# Nanobody swaps against a ParB domain protein nuclease

The target was a bacterial ParB domain protein nuclease: MNIFIKDILSIQPSQLYINKEKLGRVNKYLDSVNIEDINPLPIKKIGNNIFFTDGHTRAYALYKRGIRKIKVYWDKDDLDWDFYLNCVCLCKEEKIYSIKDLEDKIVDPEDYFELWIKRCEKMYDDLKASSN

The starting nanobody, numbered sequentially along its chain, was: QVKLEESGGGSVQAGGSLRLSCAASGHIYDDYYMGWFRQVPGKEREGVARITSFGGFAWYADSVRDRFTISQDNAKNTVYLQMNSLKLEDTAIYYCTLSRLISDRYGRDGQVWGQGTQVTVSS

In silico complex, binder last:
Amino acid sequence: MNIFIKDILSIQPSQLYINKEKLGRVNKYLDSVNIEDINPLPIKKIGNNIFFTDGHTRAYALYKRGIRKIKVYWDKDDLDWDFYLNCVCLCKEEKIYSIKDLEDKIVDPEDYFELWIKRCEKMYDDLKASSN
Amino acid sequence: QVKLEESGGGSVQAGGSLRLSCAASGHIYDDYYMGWFRQVPGKEREGVARITSFGGFAWYADSVRDRFTISQDNAKNTVYLQMNSLKLEDTAIYYCTLSRLISDRYGRDGQVWGQGTQVTVSS
Repeated sequence: MNIFIKDILSIQPSQLYINKEKLGRVNKYLDSVNIEDINPLPIKKIGNNIFFTDGHTRAYALYKRGIRKIKVYWDKDDLDWDFYLNCVCLCKEEKIYSIKDLEDKIVDPEDYFELWIKRCEKMYDDLKASSN
Repeated sequence: QVKLEESGGGSVQAGGSLRLSCAASGHIYDDYYMGWFRQVPGKEREGVARITSFGGFAWYADSVRDRFTISQDNAKNTVYLQMNSLKLEDTAIYYCTLSRLISDRYGRDGQVWGQGTQVTVSS
């Protein structure tokens, strides 16, 4: 795993919402560790898009603590990249271009499930039906 | 990178109960499902239950709904499957799985698999 440094604001989100309870737990964790000990965050490059594939809550919490340079690595998992690109496109349509733009998207767990998780599951199903 | 360890399988008479556990370790994603599939030898595996890594939102196969309960321990990256009112048809190898939250809506494919634990229900 090759770890390198990127500006946190140069990475495109692929998630529209932040779970408020999870953010609380991440903040407690970050209060208990040194910044140098935080695990790197996964990113992917496809065409002109460099985006987070996970770790939006950690990235947001780090940003709010004034951290601008973060450890990252290229996500090597075999994931559905067409689906991720649809998520990236959705974020851009909502004017979410970097992690700082998620400030107004922090929602309670029920809204996170209804507004994001269920939406993603429907988008995934629709994508797979149309690709047949 | 992620490693899963199941426990709690065994033999029980019909109507009895068992509790399965699965602990995840290593580099764990922020947003994931954990859960179980089961497989009878010679048949295709089927999803049994899964739960989100936060919020505790669970899904169950129709065949186990109201008999099985999935739960999680937030601090230990561990999920539990409480299996009540067990039936002969619940006999299978139960595999713990972990997958990225968006990649698998019905548990059709887990990304990470445990080695499996046998559950045997007898009359």

Every structure and binding effect here came from computation, and none from measurement.

## D30K and I102M

The first design made two swaps in the nanobody, D30K in CDR1 and I102M in CDR3, and it underperformed the start in silico. D30 had formed a salt bridge with target R58 and backbone hydrogen bonds with target K22 and D54, while I102 had rested against target F83.

The variant could not be placed reliably on the target. A lysine facing an arginine suggested repulsion, but the methionine may have cost something too.

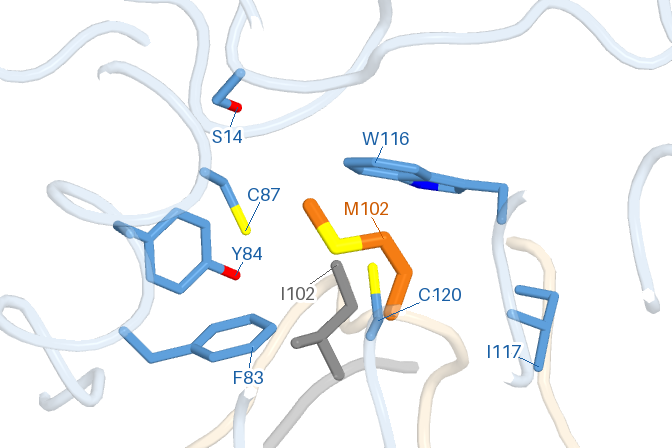
I102M near target F83, Y84 and W116, with the old side chain in gray, the new one in orange and target residues in blue. Here and below, any dashes link polar atoms that lie close in one sampled model; a bond that most other predictions lack is treated as absent in the text.

## D30N and D31E

A gentler pair in CDR1, D30N and D31E, also underperformed the start in silico. Each aspartate had faced a positive partner on the target, R58 for D30 and K22 for D31. Asparagine kept the size and dropped the charge, whereas glutamate kept the charge and added length. No dependable structure emerged to show which mattered.

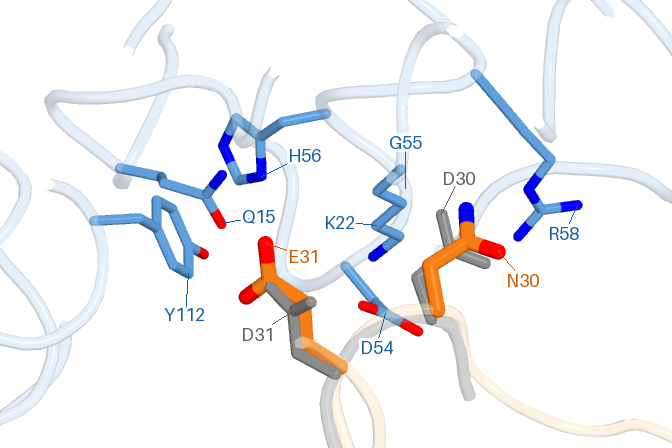
D30N and D31E laid onto the earlier pose, near target K22, D54 and R58.

## D30I and R105M

Combining D30I in CDR1 with R105M in CDR3 gave a design that underperformed in silico, so the start remained the best design so far. R105 had made no lasting contact, which turned suspicion toward position 30, where isoleucine could not pair with target R58. With two swaps and an uncertain binding position, that was only an inference.

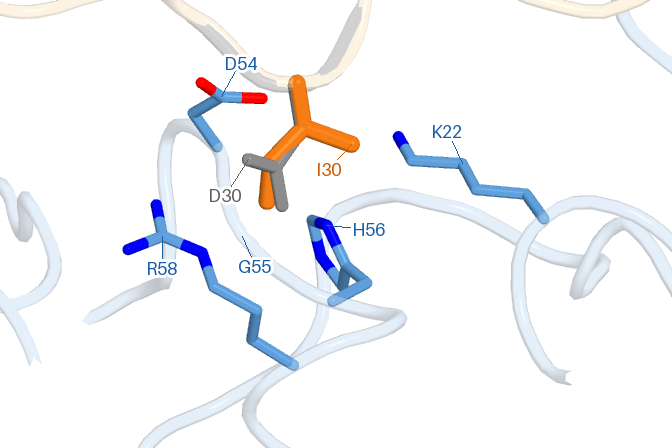
D30I superimposed on the earlier pose, beside target D54, G55 and R58.

## F57L

F57L, alone in CDR2, outperformed the start in silico. The phenylalanine had lain against target P109 and F113, and the smaller leucine touched only F113. Elsewhere, nanobody D30 lost its backbone hydrogen bond to target K22.

Evidently this hydrophobic patch did not require an aromatic partner, although the contacts did not explain the gain. F57L was carried forward in the new best design so far.

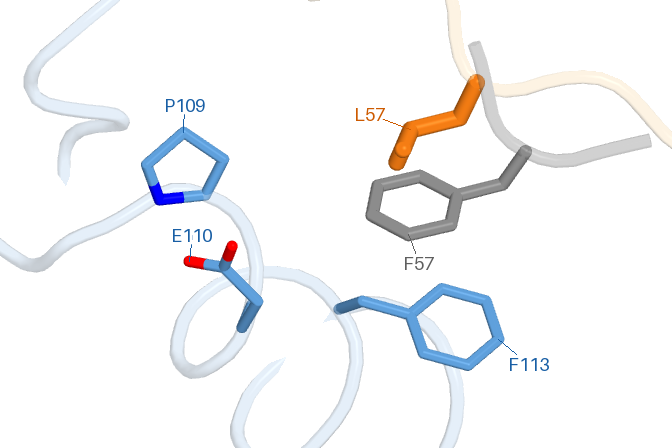
F57L beside target P109, E110 and F113.

## Y29F and S103H

With Y29F in CDR1 and S103H in CDR3, the next design underperformed the best design so far in silico. Y29 had hydrogen-bonded to target D77, and phenylalanine, lacking the hydroxyl, leaned on target D54 instead. S103 had only grazed target Y124, while histidine settled against target L79.

The new packing may have been poor compensation for the hydrogen bond, but the two effects could not be separated.

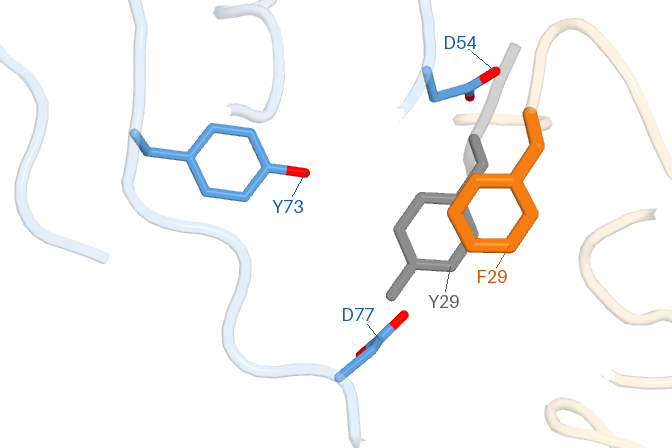
Y29F among target D54, Y73 and D77.

## Y106V and G110Y

Two CDR3 swaps, Y106V and G110Y, underperformed the best design so far by a wide margin in silico. Y106 had lain against target E121, and G110 had no regular partner. The variant's placement was unresolved. Valine might have been too short to replace the ring, or a bulky tyrosine might have restricted a loop that relied on glycine's flexibility.

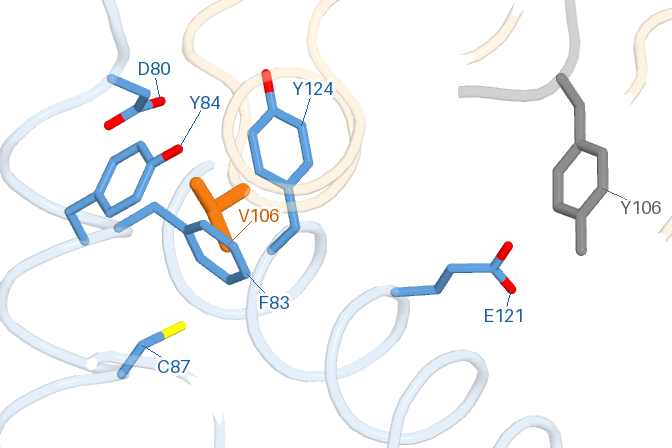
Y106V laid onto the earlier pose, with target F83, Y84, E121 and Y124.

## Y33I and Y106V

Paired with Y33I in CDR1, Y106V again gave a design that heavily underperformed the best design so far in silico. Y33 had merely brushed target I117 in that design, while Y106 had rested on target E121. No trustworthy complex was predicted, but the swap shared with the previous design was the natural suspect.

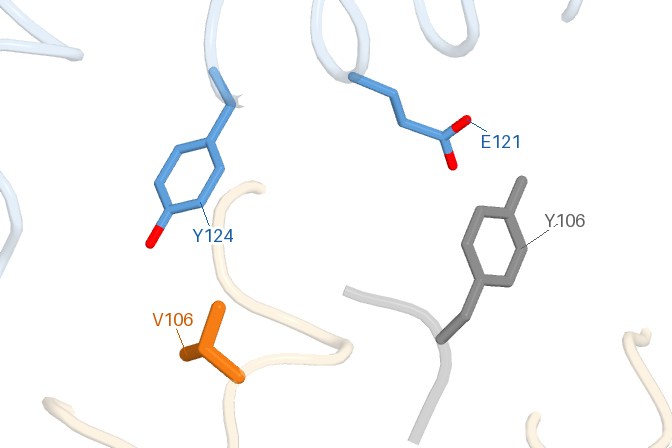
Y106V overlaid on the earlier pose, next to target E121 and Y124.

## Y106V

On its own, Y106V greatly underperformed the best design so far in silico. This swap was therefore enough for a large loss, though that did not clear its earlier companions.

Without the tyrosine that had met target E121, the nanobody had no well-defined position. The broad ring may have supplied reach or supported the shape of CDR3 in a way that a short, branched valine could not.

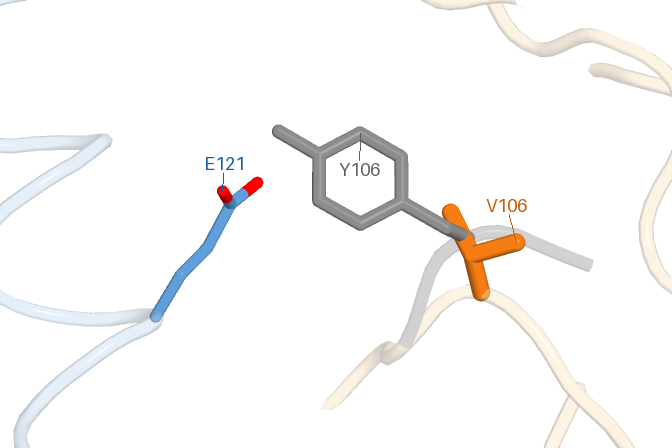
Y106V beside target E121.

## S99G

S99G in CDR3 underperformed the best design so far in silico. Neither serine nor glycine made a stable contact with the target, yet the nanobody shifted. Its F54 left target Y112, and its R105 took over from Y106 against target E121.

Glycine may have loosened the loop, which would be one way for a residue to matter without touching the target.

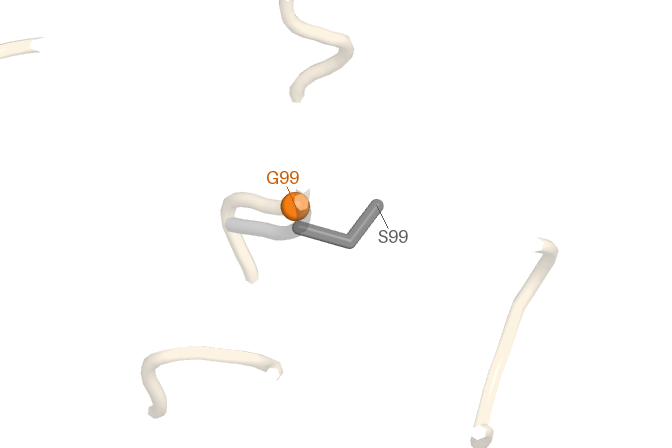
S99G, with no target residue near enough to be drawn.

## Y29F and G55Q

The design carrying Y29F in CDR1 and G55Q in CDR2 sharply underperformed the best design so far in silico. It removed the hydroxyl that had bonded to target D77 and added a side chain where glycine had skimmed target R25. Crowding or backbone strain in CDR2 was plausible, but the predicted arrangement was too uncertain to tell.

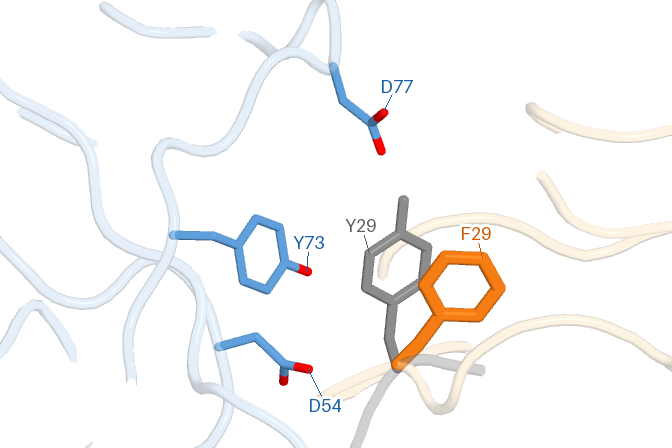
Y29F placed on the earlier pose, near target D54, Y73 and D77.

## S53D

In CDR2, S53D underperformed the best design so far in silico. Serine had lacked a steady partner, whereas aspartate gained a salt bridge to target K22 and a backbone hydrogen bond to target R25. Other gains included a salt bridge between nanobody R105 and target D125.

There were losses as well: nanobody F54 came off target K22, I102 came off target Y84, and H27 lost its hydrogen bond to target Y73. The attractive new charge pairs apparently did not repay the disturbance.

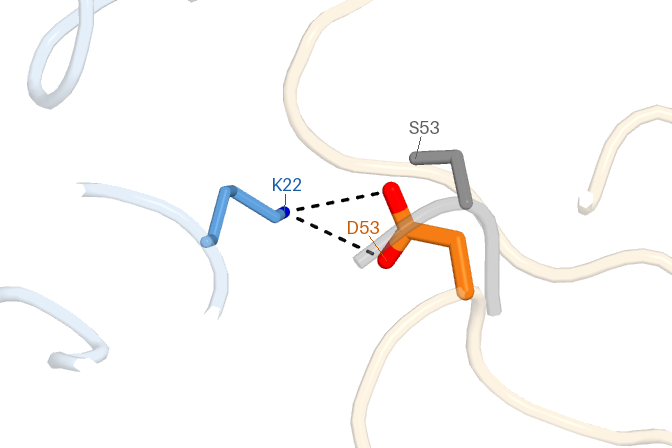
S53D next to target K22.

## D30E and G55V

Together, D30E in CDR1 and G55V in CDR2 severely underperformed the best design so far in silico. D30 had reached target R58 while sitting against target G55 and close to the negative charge of target D54. Such a snug site might not have accommodated glutamate's extra carbon. Valine also added bulk near target R25, and without a credible structure neither swap could be singled out.

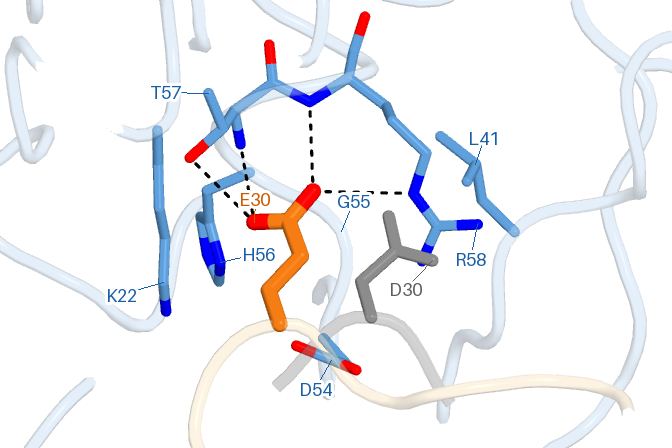
D30E among target K22, D54, G55 and R58.

## D30G and L57G

Putting glycines into CDR1 and CDR2, with D30G and L57G, produced a design that greatly underperformed the best design so far in silico. Gone were the carboxylate that had paired with target R58 and the leucine that had touched target F113. The nanobody found no convincing position, perhaps through lost contacts, floppier loops or both.

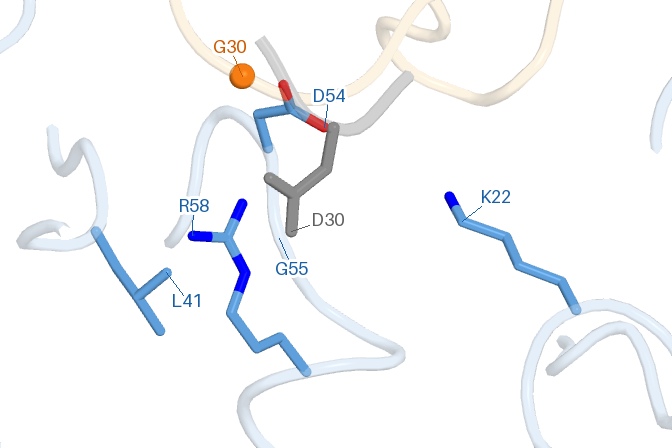
D30G near target D54, G55 and R58.

## Y29K and D31S

The CDR1 pair Y29K and D31S underperformed the best design so far in silico, and the gap was large. Y29 had hydrogen-bonded to target D77, and D31 had formed a salt bridge with target K22. Lysine could in principle have paired with target D77, but no reliable model supported that. Losing the ring, the negative charge or both may have unsettled the loop.

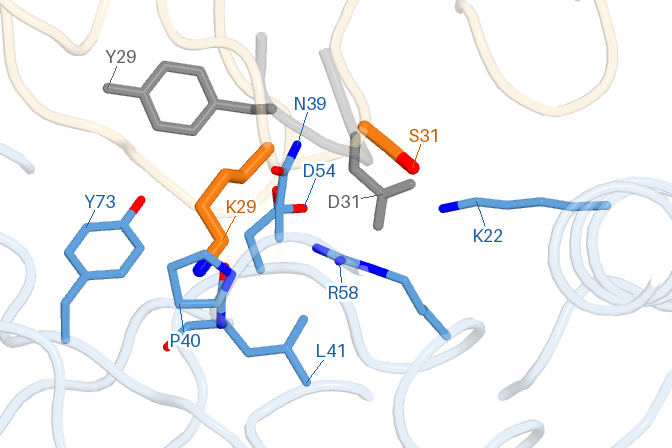
Y29K and D31S laid onto the earlier pose, with target K22, D54, R58 and Y73.

## R100N and R105H

Replacing two CDR3 arginines through R100N and R105H left the design underperforming the best design so far by a long way in silico. R100 had formed salt bridges with target D75 and D77, hydrogen-bonded to target T53 and lain along target L79. R105 had rested on target Y124.

A short, neutral asparagine seemed a poor match for that acidic patch. Still, the variant's placement was uncertain, and R100N was not tested alone.

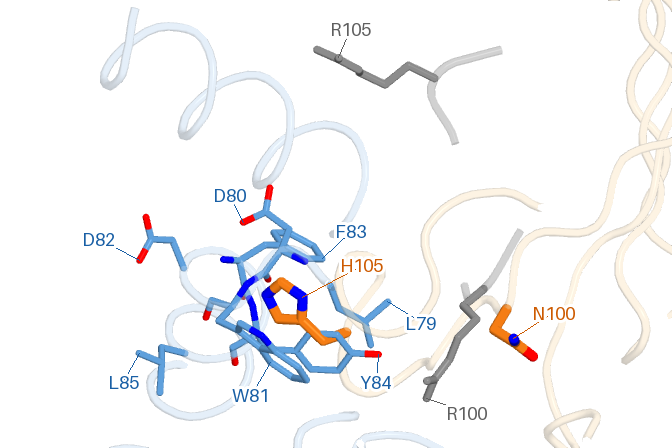
R100N and R105H overlaid on the earlier pose, near target L79, D80, F83 and Y84.

## R105V

R105V in CDR3 performed about level with the best design so far in silico and was not carried forward. Where arginine had touched target Y124, valine nestled against target I117, C120 and E121. The nanobody moved, bringing its S103 against target W116 while giving up contacts from H27, F54 and L57 to target Y73, Y112 and F113, respectively.

Gains and losses seemed to cancel, and position 105 did not appear to need a positive charge.

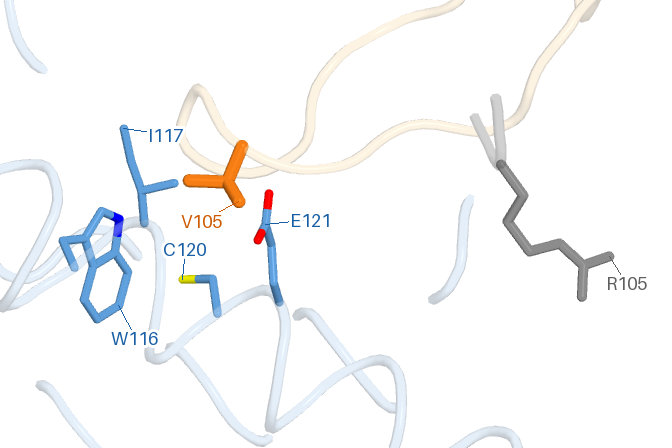
R105V with the old binder laid onto the new pose, beside target W116, I117, C120 and E121.

## F54Y

F54Y, which added just a hydroxyl in CDR2, underperformed the best design so far in silico. Phenylalanine had fitted against target K22, Y112 and I117. Tyrosine kept K22 but exchanged the other two for target R25. Nanobody D30 regained its backbone hydrogen bond to target K22, while R105 left target Y124.

The polar hydroxyl may have drawn the ring away from its more hydrophobic neighbors.

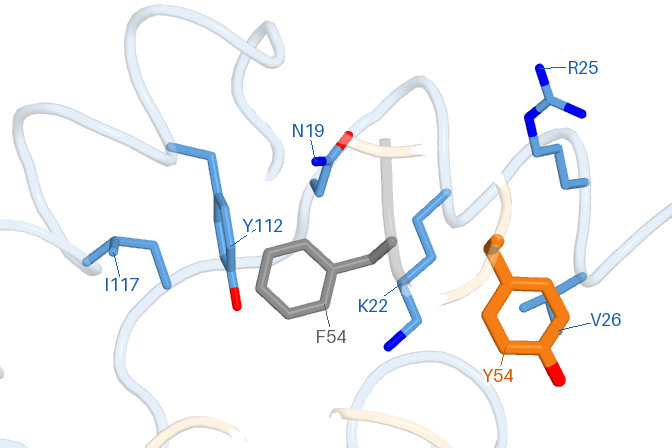
F54Y among target K22, R25, Y112 and I117.

## H27I and Y33Q

H27I and Y33Q, both in CDR1, together outperformed the best design so far in silico, and both were kept. H27 had pressed against target Y73 and hydrogen-bonded to it, whereas isoleucine only grazed target N39. Y33 had brushed target I117, and glutamine had no consistent contact.

The nanobody shifted, so that its unchanged I28 came against target M1 and Y73, while its F54 left target Y112. The benefit may have come from this repositioning, but neither swap could take the credit alone.

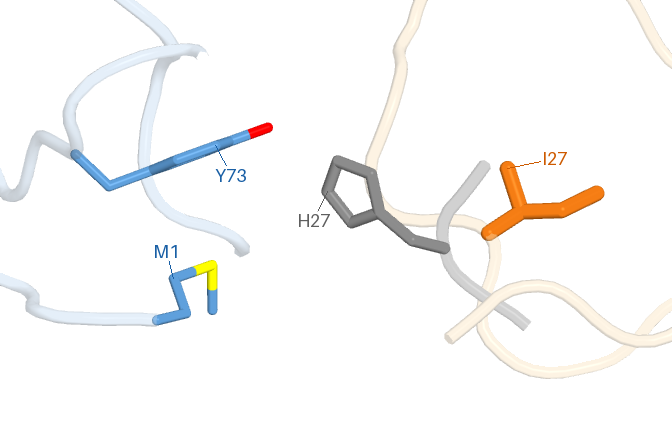
H27I near target M1 and Y73.

## The design with H27I, Y33Q and F57L

The best design overall carried these three swaps: QVKLEESGGGSVQAGGSLRLSCAASGIIYDDYQMGWFRQVPGKEREGVARITSFGGLAWYADSVRDRFTISQDNAKNTVYLQMNSLKLEDTAIYYCTLSRLISDRYGRDGQVWGQGTQVTVSS

It far outperformed the start in silico, although its interface was predicted with only moderate confidence.

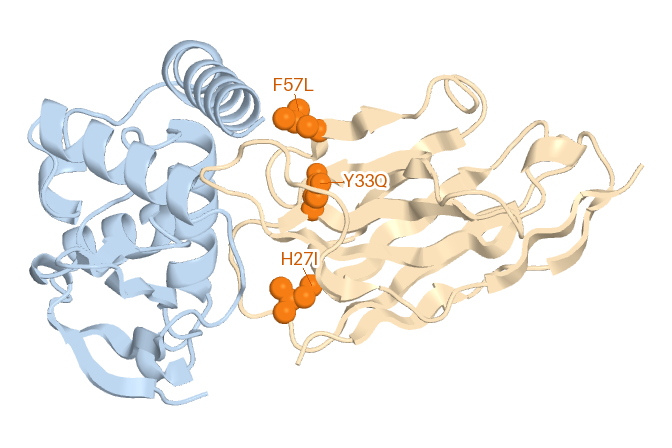
The whole final complex, with the target in pale blue, the nanobody in pale orange and the side chains from H27I, Y33Q and F57L as orange spheres.

## What the predictions favored

The predictions favored matching the target's charges. In CDR1, that meant short acidic side chains, D30 facing target R58 and D31 facing target K22, along with the Y29 hydroxyl for target D77. In CDR3, it meant a long, positive R100 for target D75 and D77, and an acidic D104 for target K22 and Y112. Every design that altered position 29, 30, 31 or 100 underperformed, though always with a second swap present. D104 was never varied.

Around those charges, the preferred model used hydrophobic side chains: I28 against target M1, N39 and Y73, I102 against target F83 and Y84, and F54 along target N19, E21, K22 and R25. Nanobody R108 added packing against target Y124.

The predictions argued against valine at 106, even though Y106 was not among the final contacts, and against glycine at 99, aspartate at 53 and tyrosine at 54. Gaining contacts did not reliably improve predicted binding. What the predictions favored was keeping the charged core and its neighboring packing intact while adjusting positions 27, 33 and 57, which ended up outside the main contacts.